# Mutating a minibinder against a phage integrase SAM-like domain

The target was a Moorellaceae protein containing a phage integrase N-terminal SAM-like domain.

Target sequence: MTGIERNLVIQFEKIAKHVRENSFQSRKRYRWIFIQFLKFVAITYRLQNIKNLAEKHVIAYVTKLIDENKAQSTILSHLSVIRFYFTKIGLPEIAPNQEIFTMSKTLTKK

Starting 64-residue minibinder: MEEEMLRELEEALERAKEDPSNLREFFKLMTKFLIETDSPKTIREMAELLGEAFFIYQAAREKQ

Predicted complex (target, then binder):
Amino acid sequence: MTGIERNLVIQFEKIAKHVRENSFQSRKRYRWIFIQFLKFVAITYRLQNIKNLAEKHVIAYVTKLIDENKAQSTILSHLSVIRFYFTKIGLPEIAPNQEIFTMSKTLTKK
Amino acid sequence: MEEEMLRELEEALERAKEDPSNLREFFKLMTKFLIETDSPKTIREMAELLGEAFFIYQAAREKQ
Repeated sequence: MTGIERNLVIQFEKIAKHVRENSFQSRKRYRWIFIQFLKFVAITYRLQNIKNLAEKHVIAYVTKLIDENKAQSTILSHLSVIRFYFTKIGLPEIAPNQEIFTMSKTLTKK
Repeated sequence: MEEEMLRELEEALERAKEDPSNLREFFKLMTKFLIETDSPKTIREMAELLGEAFFIYQAAREKQ
């Protein structure tokens, strides 16, 4: 793990240890997912301050997961975790809105 | 410049609607342009285009 990656992860963990919405194993999984997102952003954007996380970083990460041929359910799961932790670290809500990525039964139009 | 980025993405998206194998070009452009712009308006527009590409991707993955 590079120094840039470690710096972001340490910043996140200082905040995440005070998050008390508990499910036991879910919290371990959620933190692991968000850390994967942070590692990607640290490398791709050389981001050094967690407060500078923004919409563009989330879009880039989703694009990466699609390019890696991840299943839709996996991508949506990662997006949900990212939205959760953006709320906890006090950043603007993830844009695009998760609704853009949610499978829509009503968007099938002529 | 941002208008050109969006135009290129929209054109690539139209090609992906016709043939989902063209999604790769759309994703390449998206990755490139997300590094090149910090405009919130442009990023919001790009997010909407990515959402459309995601539906195409989803449909293409619907294999037995």

All structures and binding outcomes came from computational prediction, not measurement.

The binder initially engaged the target through helices 2 and 3 and their connecting loop. Its Leu34, Asp38 and Ile43 gathered around target Lys56, while its Phe27, Leu50 and Phe54 covered a largely hydrophobic surface including target Val62, Ile66 and Phe101. Binder Tyr57 and Arg61 hydrogen-bonded to target Asn69. Each round mutated the best binder so far, called the working design.

## Round 1

Leu50→Ala reduced predicted binding and was discarded. The helix 3 leucine had rested against target Val62 and Phe101. The variant could not be placed reliably, but alanine's lone methyl group probably left a hydrophobic gap.

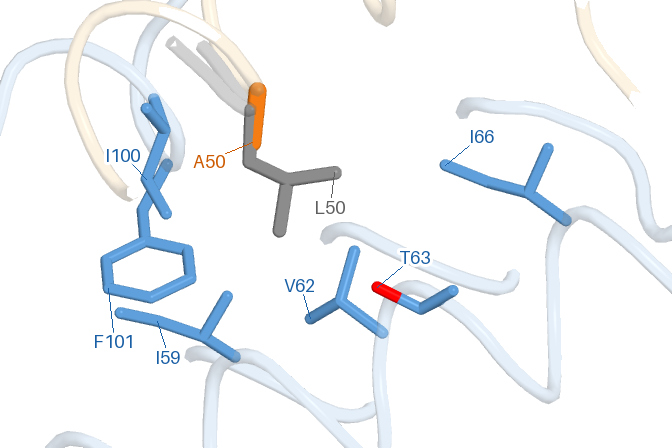
Leu50→Ala near target Val62, Ile66 and Phe101, with the old side chain gray, the new one orange and target residues blue. Throughout, dashed lines are the polar contacts of just the one model drawn; some don't hold up in repeat predictions, and the text doesn't count them.

## Round 2

Leu34→Phe/Ile35→Met came out far behind in the prediction and was dropped. On helix 2, Leu34 had fitted against target Lys56, Ile59 and Ala60, and Ile35 against target Tyr45. No dependable binding arrangement emerged. Both replacements were hydrophobic, suggesting a problem of shape at one or both sites.

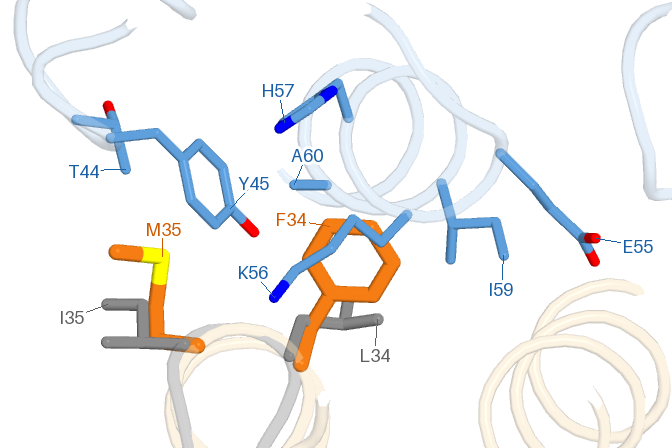
Leu34→Phe/Ile35→Met overlaid on the earlier pose, near target Tyr45, Lys56 and Ile59.

## Round 3

Ala47→Gln/Gln58→Arg left predicted binding essentially unchanged and was not kept. On helix 3, glutamine retained alanine's contacts and reached target Ile100, while arginine added a hydrogen bond to target Ser104 but left Met103. Elsewhere, binder Arg24 gained a salt bridge to target Asp67, and binder Met30 lost its packing with target Thr63. Gains and losses may have cancelled.

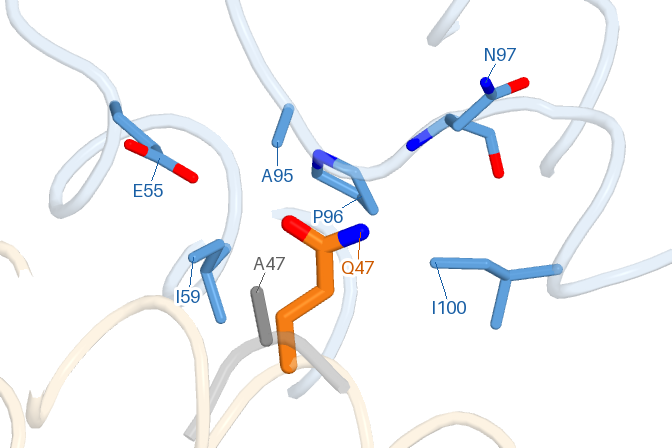
Ala47→Gln beside target Ile59, Pro96 and Ile100.

## Round 4

Ile43→Arg/Arg44→Lys/Arg61→Trp was expected to hurt binding badly and was rejected. The original helix 3 residues had, respectively, leaned on target Glu55 and Lys56, paired with Glu55, and hydrogen-bonded to Asn69. The new complex was uncertain, although a positive charge beside target Lys56 was one plausible liability.

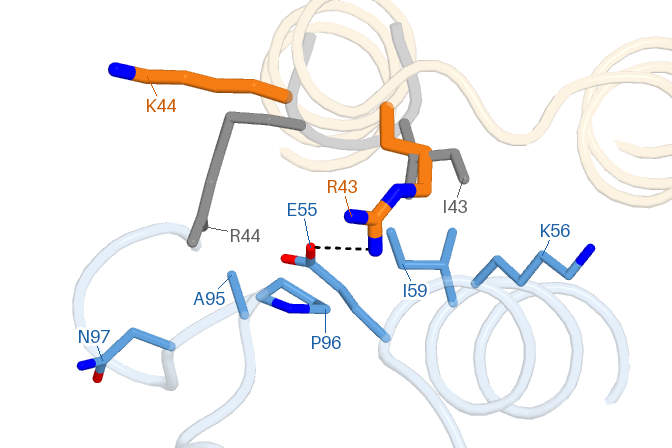
Ile43→Arg/Arg44→Lys near target Glu55 and Lys56.

## Round 5

The Phe54→Leu/Arg61→Gln variant was predicted to bind more weakly, so the starting design stayed. Phe54, on helix 3, had nestled among target Ile66, Gln72, Ile75, Leu76 and Phe101. Leucine may have underfilled this site, or glutamine may have missed target Asn69; the model was too uncertain to tell.

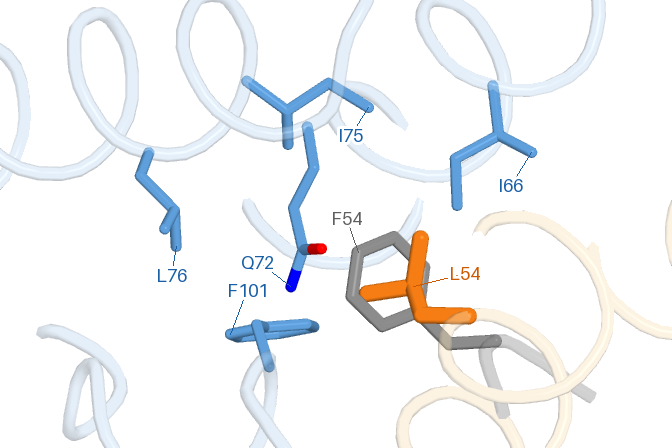
Phe54→Leu among target Ile66, Ile75 and Phe101.

## Round 6

Leu34→Gln/Ile43→Asp sharply reduced predicted binding and was set aside. Both original side chains had flanked target Lys56. Although the variant had no trustworthy placement, the result suggested that covering the lysine's hydrocarbon stem mattered more than offering it polar partners.

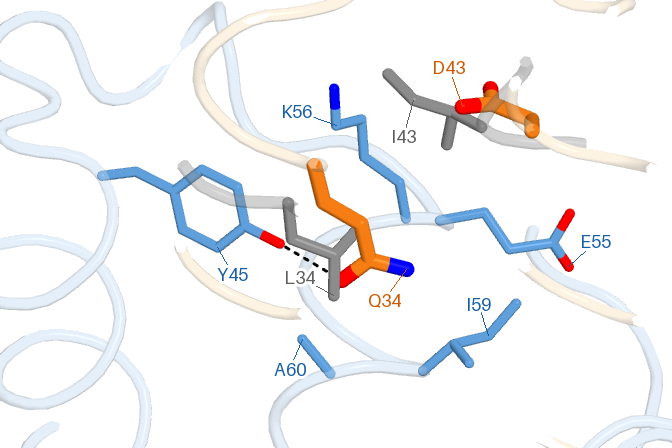
Leu34→Gln/Ile43→Asp around target Glu55, Lys56 and Ile59.

## Round 7

Arg24→Lys/Ala47→Gly/Phe54→Tyr improved predicted binding and became the working design. On helix 2, Arg24 had lacked a consistent partner, whereas lysine formed a salt bridge with target Asp67 and a hydrogen bond to its backbone. Gly47 only grazed target Ile59, and Tyr54 preserved most of the aromatic packing. The new charge pair may have helped, but no mutation was tested alone, and a similar bridge in round 3 had brought no net gain.

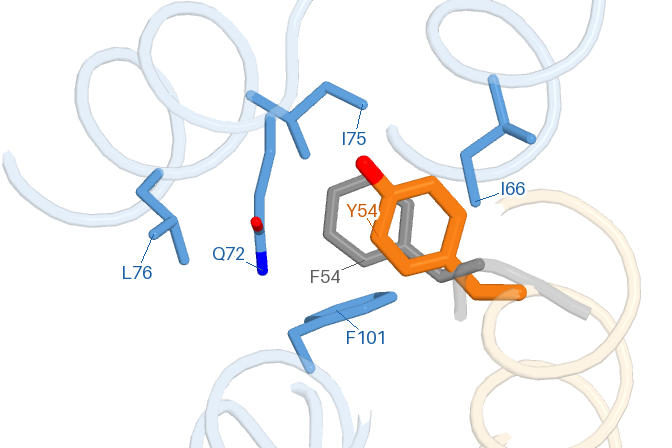
Phe54→Tyr among target Ile66, Gln72, Ile75 and Phe101.

## Round 8

Ile35→Lys/Tyr57→Gln came out ahead in the prediction and was carried forward. Like isoleucine, lysine lay against target Thr44 and Tyr45, presumably using its long carbon chain. On helix 3, glutamine exchanged tyrosine's hydrogen bond to target Asn69 for one to the backbone of target Ile66. Either mutation could have supplied the benefit.

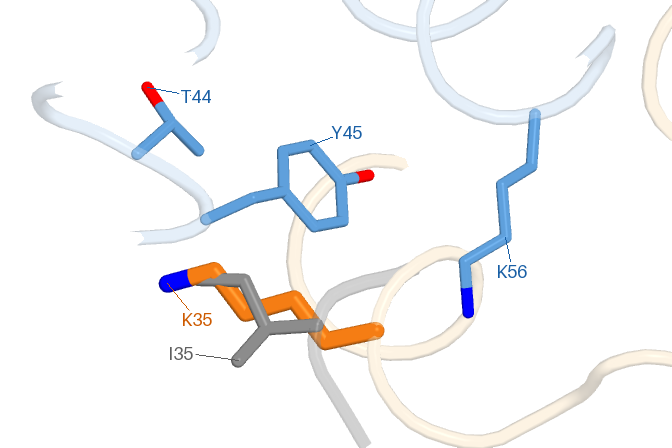
Ile35→Lys beside target Thr44 and Tyr45.

## Round 9

With Lys17→Tyr/Ile43→Gln/Tyr54→Thr, predicted binding fell steeply, and the working design stood. Lys17, on helix 1, had made no lasting target contact. The variant's position was unresolved, so the likelier causes could only be inferred: losing the ring against target Ile66 and Ile75, or making binder position 43 polar.

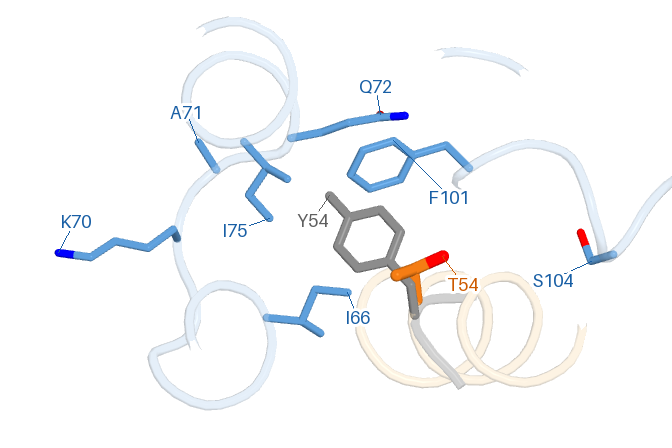
Tyr54→Thr near target Ile66, Gln72 and Ile75.

## Round 10

Arg44→Lys/Arg61→Phe made little difference to predicted binding and was not adopted. Arg44 had only brushed target Ala95 in the working design, while lysine formed a salt bridge with target Glu99. Phenylalanine stayed against target Asn69 without arginine's hydrogen bond. Both positions seemed tolerant, unless the effects offset each other.

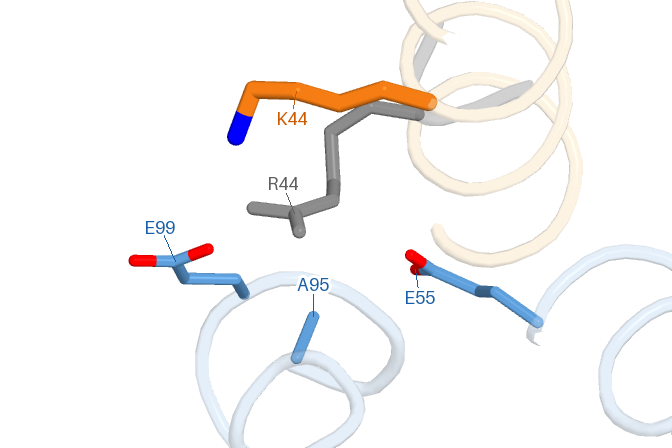
Arg44→Lys near target Glu55, Ala95 and Glu99.

## Round 11

Lys24→Ile/Leu34→Met/Gln57→Glu greatly weakened predicted binding and was discarded. Isoleucine lost lysine's bonds to target Asp67. Glutamate, lacking glutamine's donor group, lost the hydrogen bond to the backbone of target Ile66. Methionine kept leucine's contacts, which pointed toward the polar losses as the cause.

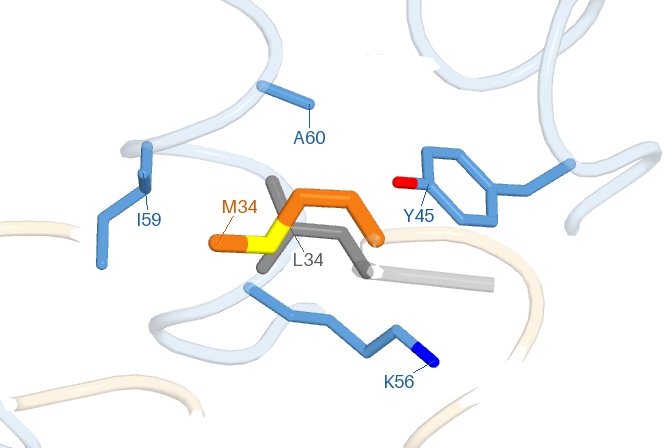
Leu34→Met beside target Lys56, Ile59 and Ala60.

## Round 12

The prediction put Met30→Tyr/Gly51→Glu/Arg61→Ser far behind, and none was retained. Met30 on helix 2 had skimmed target Ile59 and Thr63, and Gly51 on helix 3 had lain near target Ile100, Met103 and Ser104. No reliable complex resulted. Larger residues may have crowded these sites, and serine may have fallen short of target Asn69.

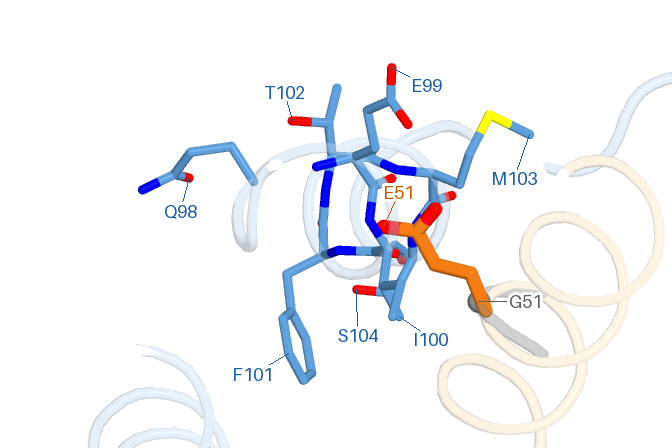
Gly51→Glu overlaid on the earlier pose, near target Ile100, Met103 and Ser104.

## Round 13

Thr31→Asn was expected to help binding and joined the working design. The helix 2 threonine had made glancing contact with target Thr44, Tyr45 and Thr63, and asparagine did so only with Thr63. The gain belonged to this mutation, but the contacts did not explain it.

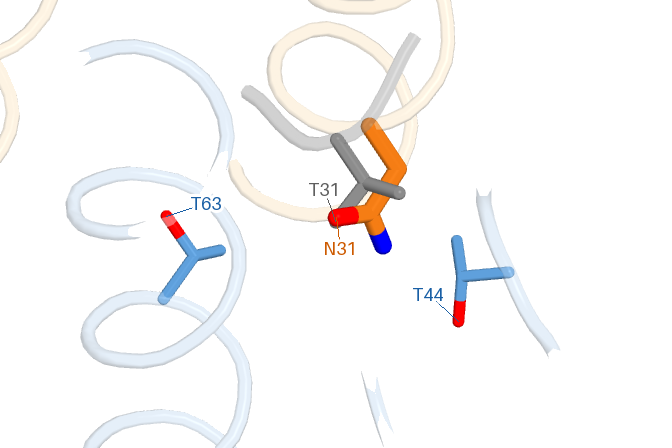
Thr31→Asn near target Thr44 and Thr63.

## Round 14

Leu34→Tyr/Lys35→Leu/Tyr54→Thr caused a large drop in predicted binding and was rejected. The binder could not be positioned with confidence. As in rounds 2 and 9, a ring may have been too bulky beside target Lys56 and Ala60, or threonine too small beside target Ile66 and Ile75.

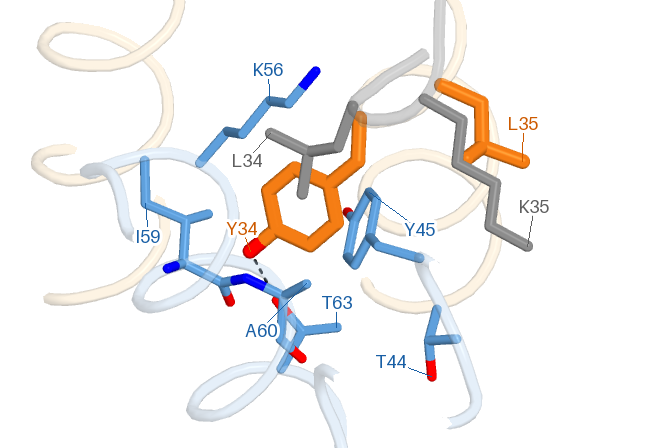
Leu34→Tyr/Lys35→Leu near target Tyr45, Lys56 and Ala60.

## Round 15

Met30→Val/Lys35→Arg/Tyr54→Phe came out about level in the prediction, leaving the working design in place. Valine remained peripheral, and arginine hydrogen-bonded to the backbone of target Thr44 but left Tyr45. Phenylalanine kept all of tyrosine's partners, suggesting that the ring mattered more than its hydroxyl.

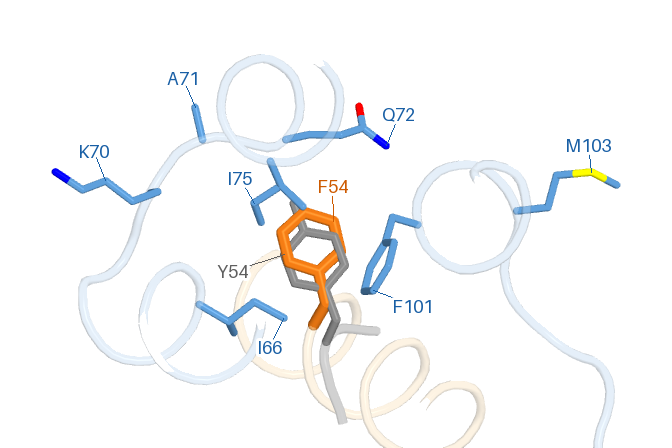
Tyr54→Phe among target Ile66, Gln72, Ile75 and Phe101.

## Round 16

The Phe27→Tyr/Leu50→Phe variant was predicted to bind much more weakly and was dropped. From helices 2 and 3, Phe27 and Leu50 had converged on target Thr63 and Ile66. The new geometry was uncertain, but an added hydroxyl or a bulkier side chain may have disrupted their shared packing.

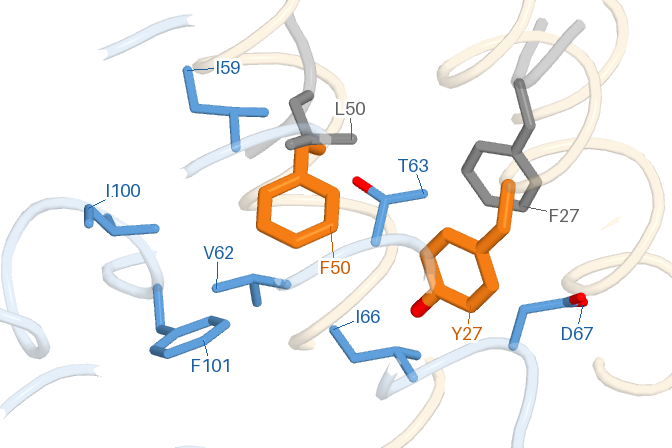
Phe27→Tyr/Leu50→Phe around target Val62, Thr63, Ile66 and Asp67.

## The final design

The best design came from round 13 and was predicted to bind far more tightly than the start, with a confidently modelled interface. It carried Arg24→Lys/Thr31→Asn/Ile35→Lys/Ala47→Gly/Phe54→Tyr/Tyr57→Gln.

Final sequence: MEEEMLRELEEALERAKEDPSNLKEFFKLMNKFLKETDSPKTIREMGELLGEAYFIQQAAREKQ

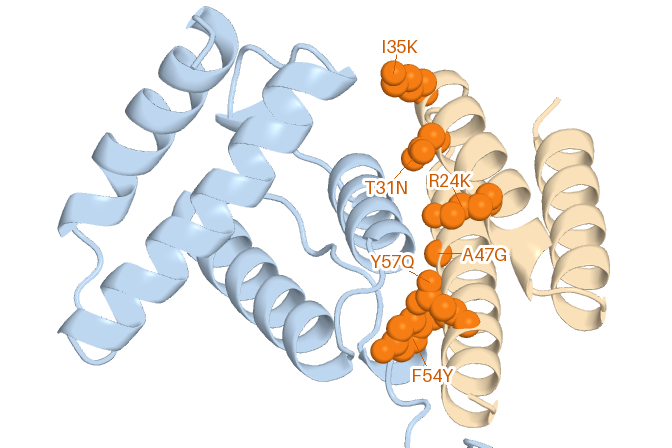
The final complex, with the target pale blue, the binder pale orange and side chains that differ from the start as orange spheres.

## What this target wants

The predictions favored a closely fitted hydrophobic center around target Ile66, built from binder Phe27, Leu50 and either tyrosine or phenylalanine at 54. Around target Lys56, they favored the binder's aliphatic Leu34 and Ile43, alongside a salt bridge from Asp38, which was never varied.

At the edges, the favored designs paired binder Lys24 with target Asp67 and binder Gln57 with the backbone of target Ile66. Binder Asn31 helped for unclear reasons, while positions 35, 44, 47 and 61 accepted some substitutions.

The predictions argued against shrinking Leu50. They also disfavored variants with rings at 34 or 50, polar residues at 34 or 43, nonaromatic residues at 54, or added bulk at 27, 30 and 51. Those mutations all came in combinations, so their individual costs remained uncertain.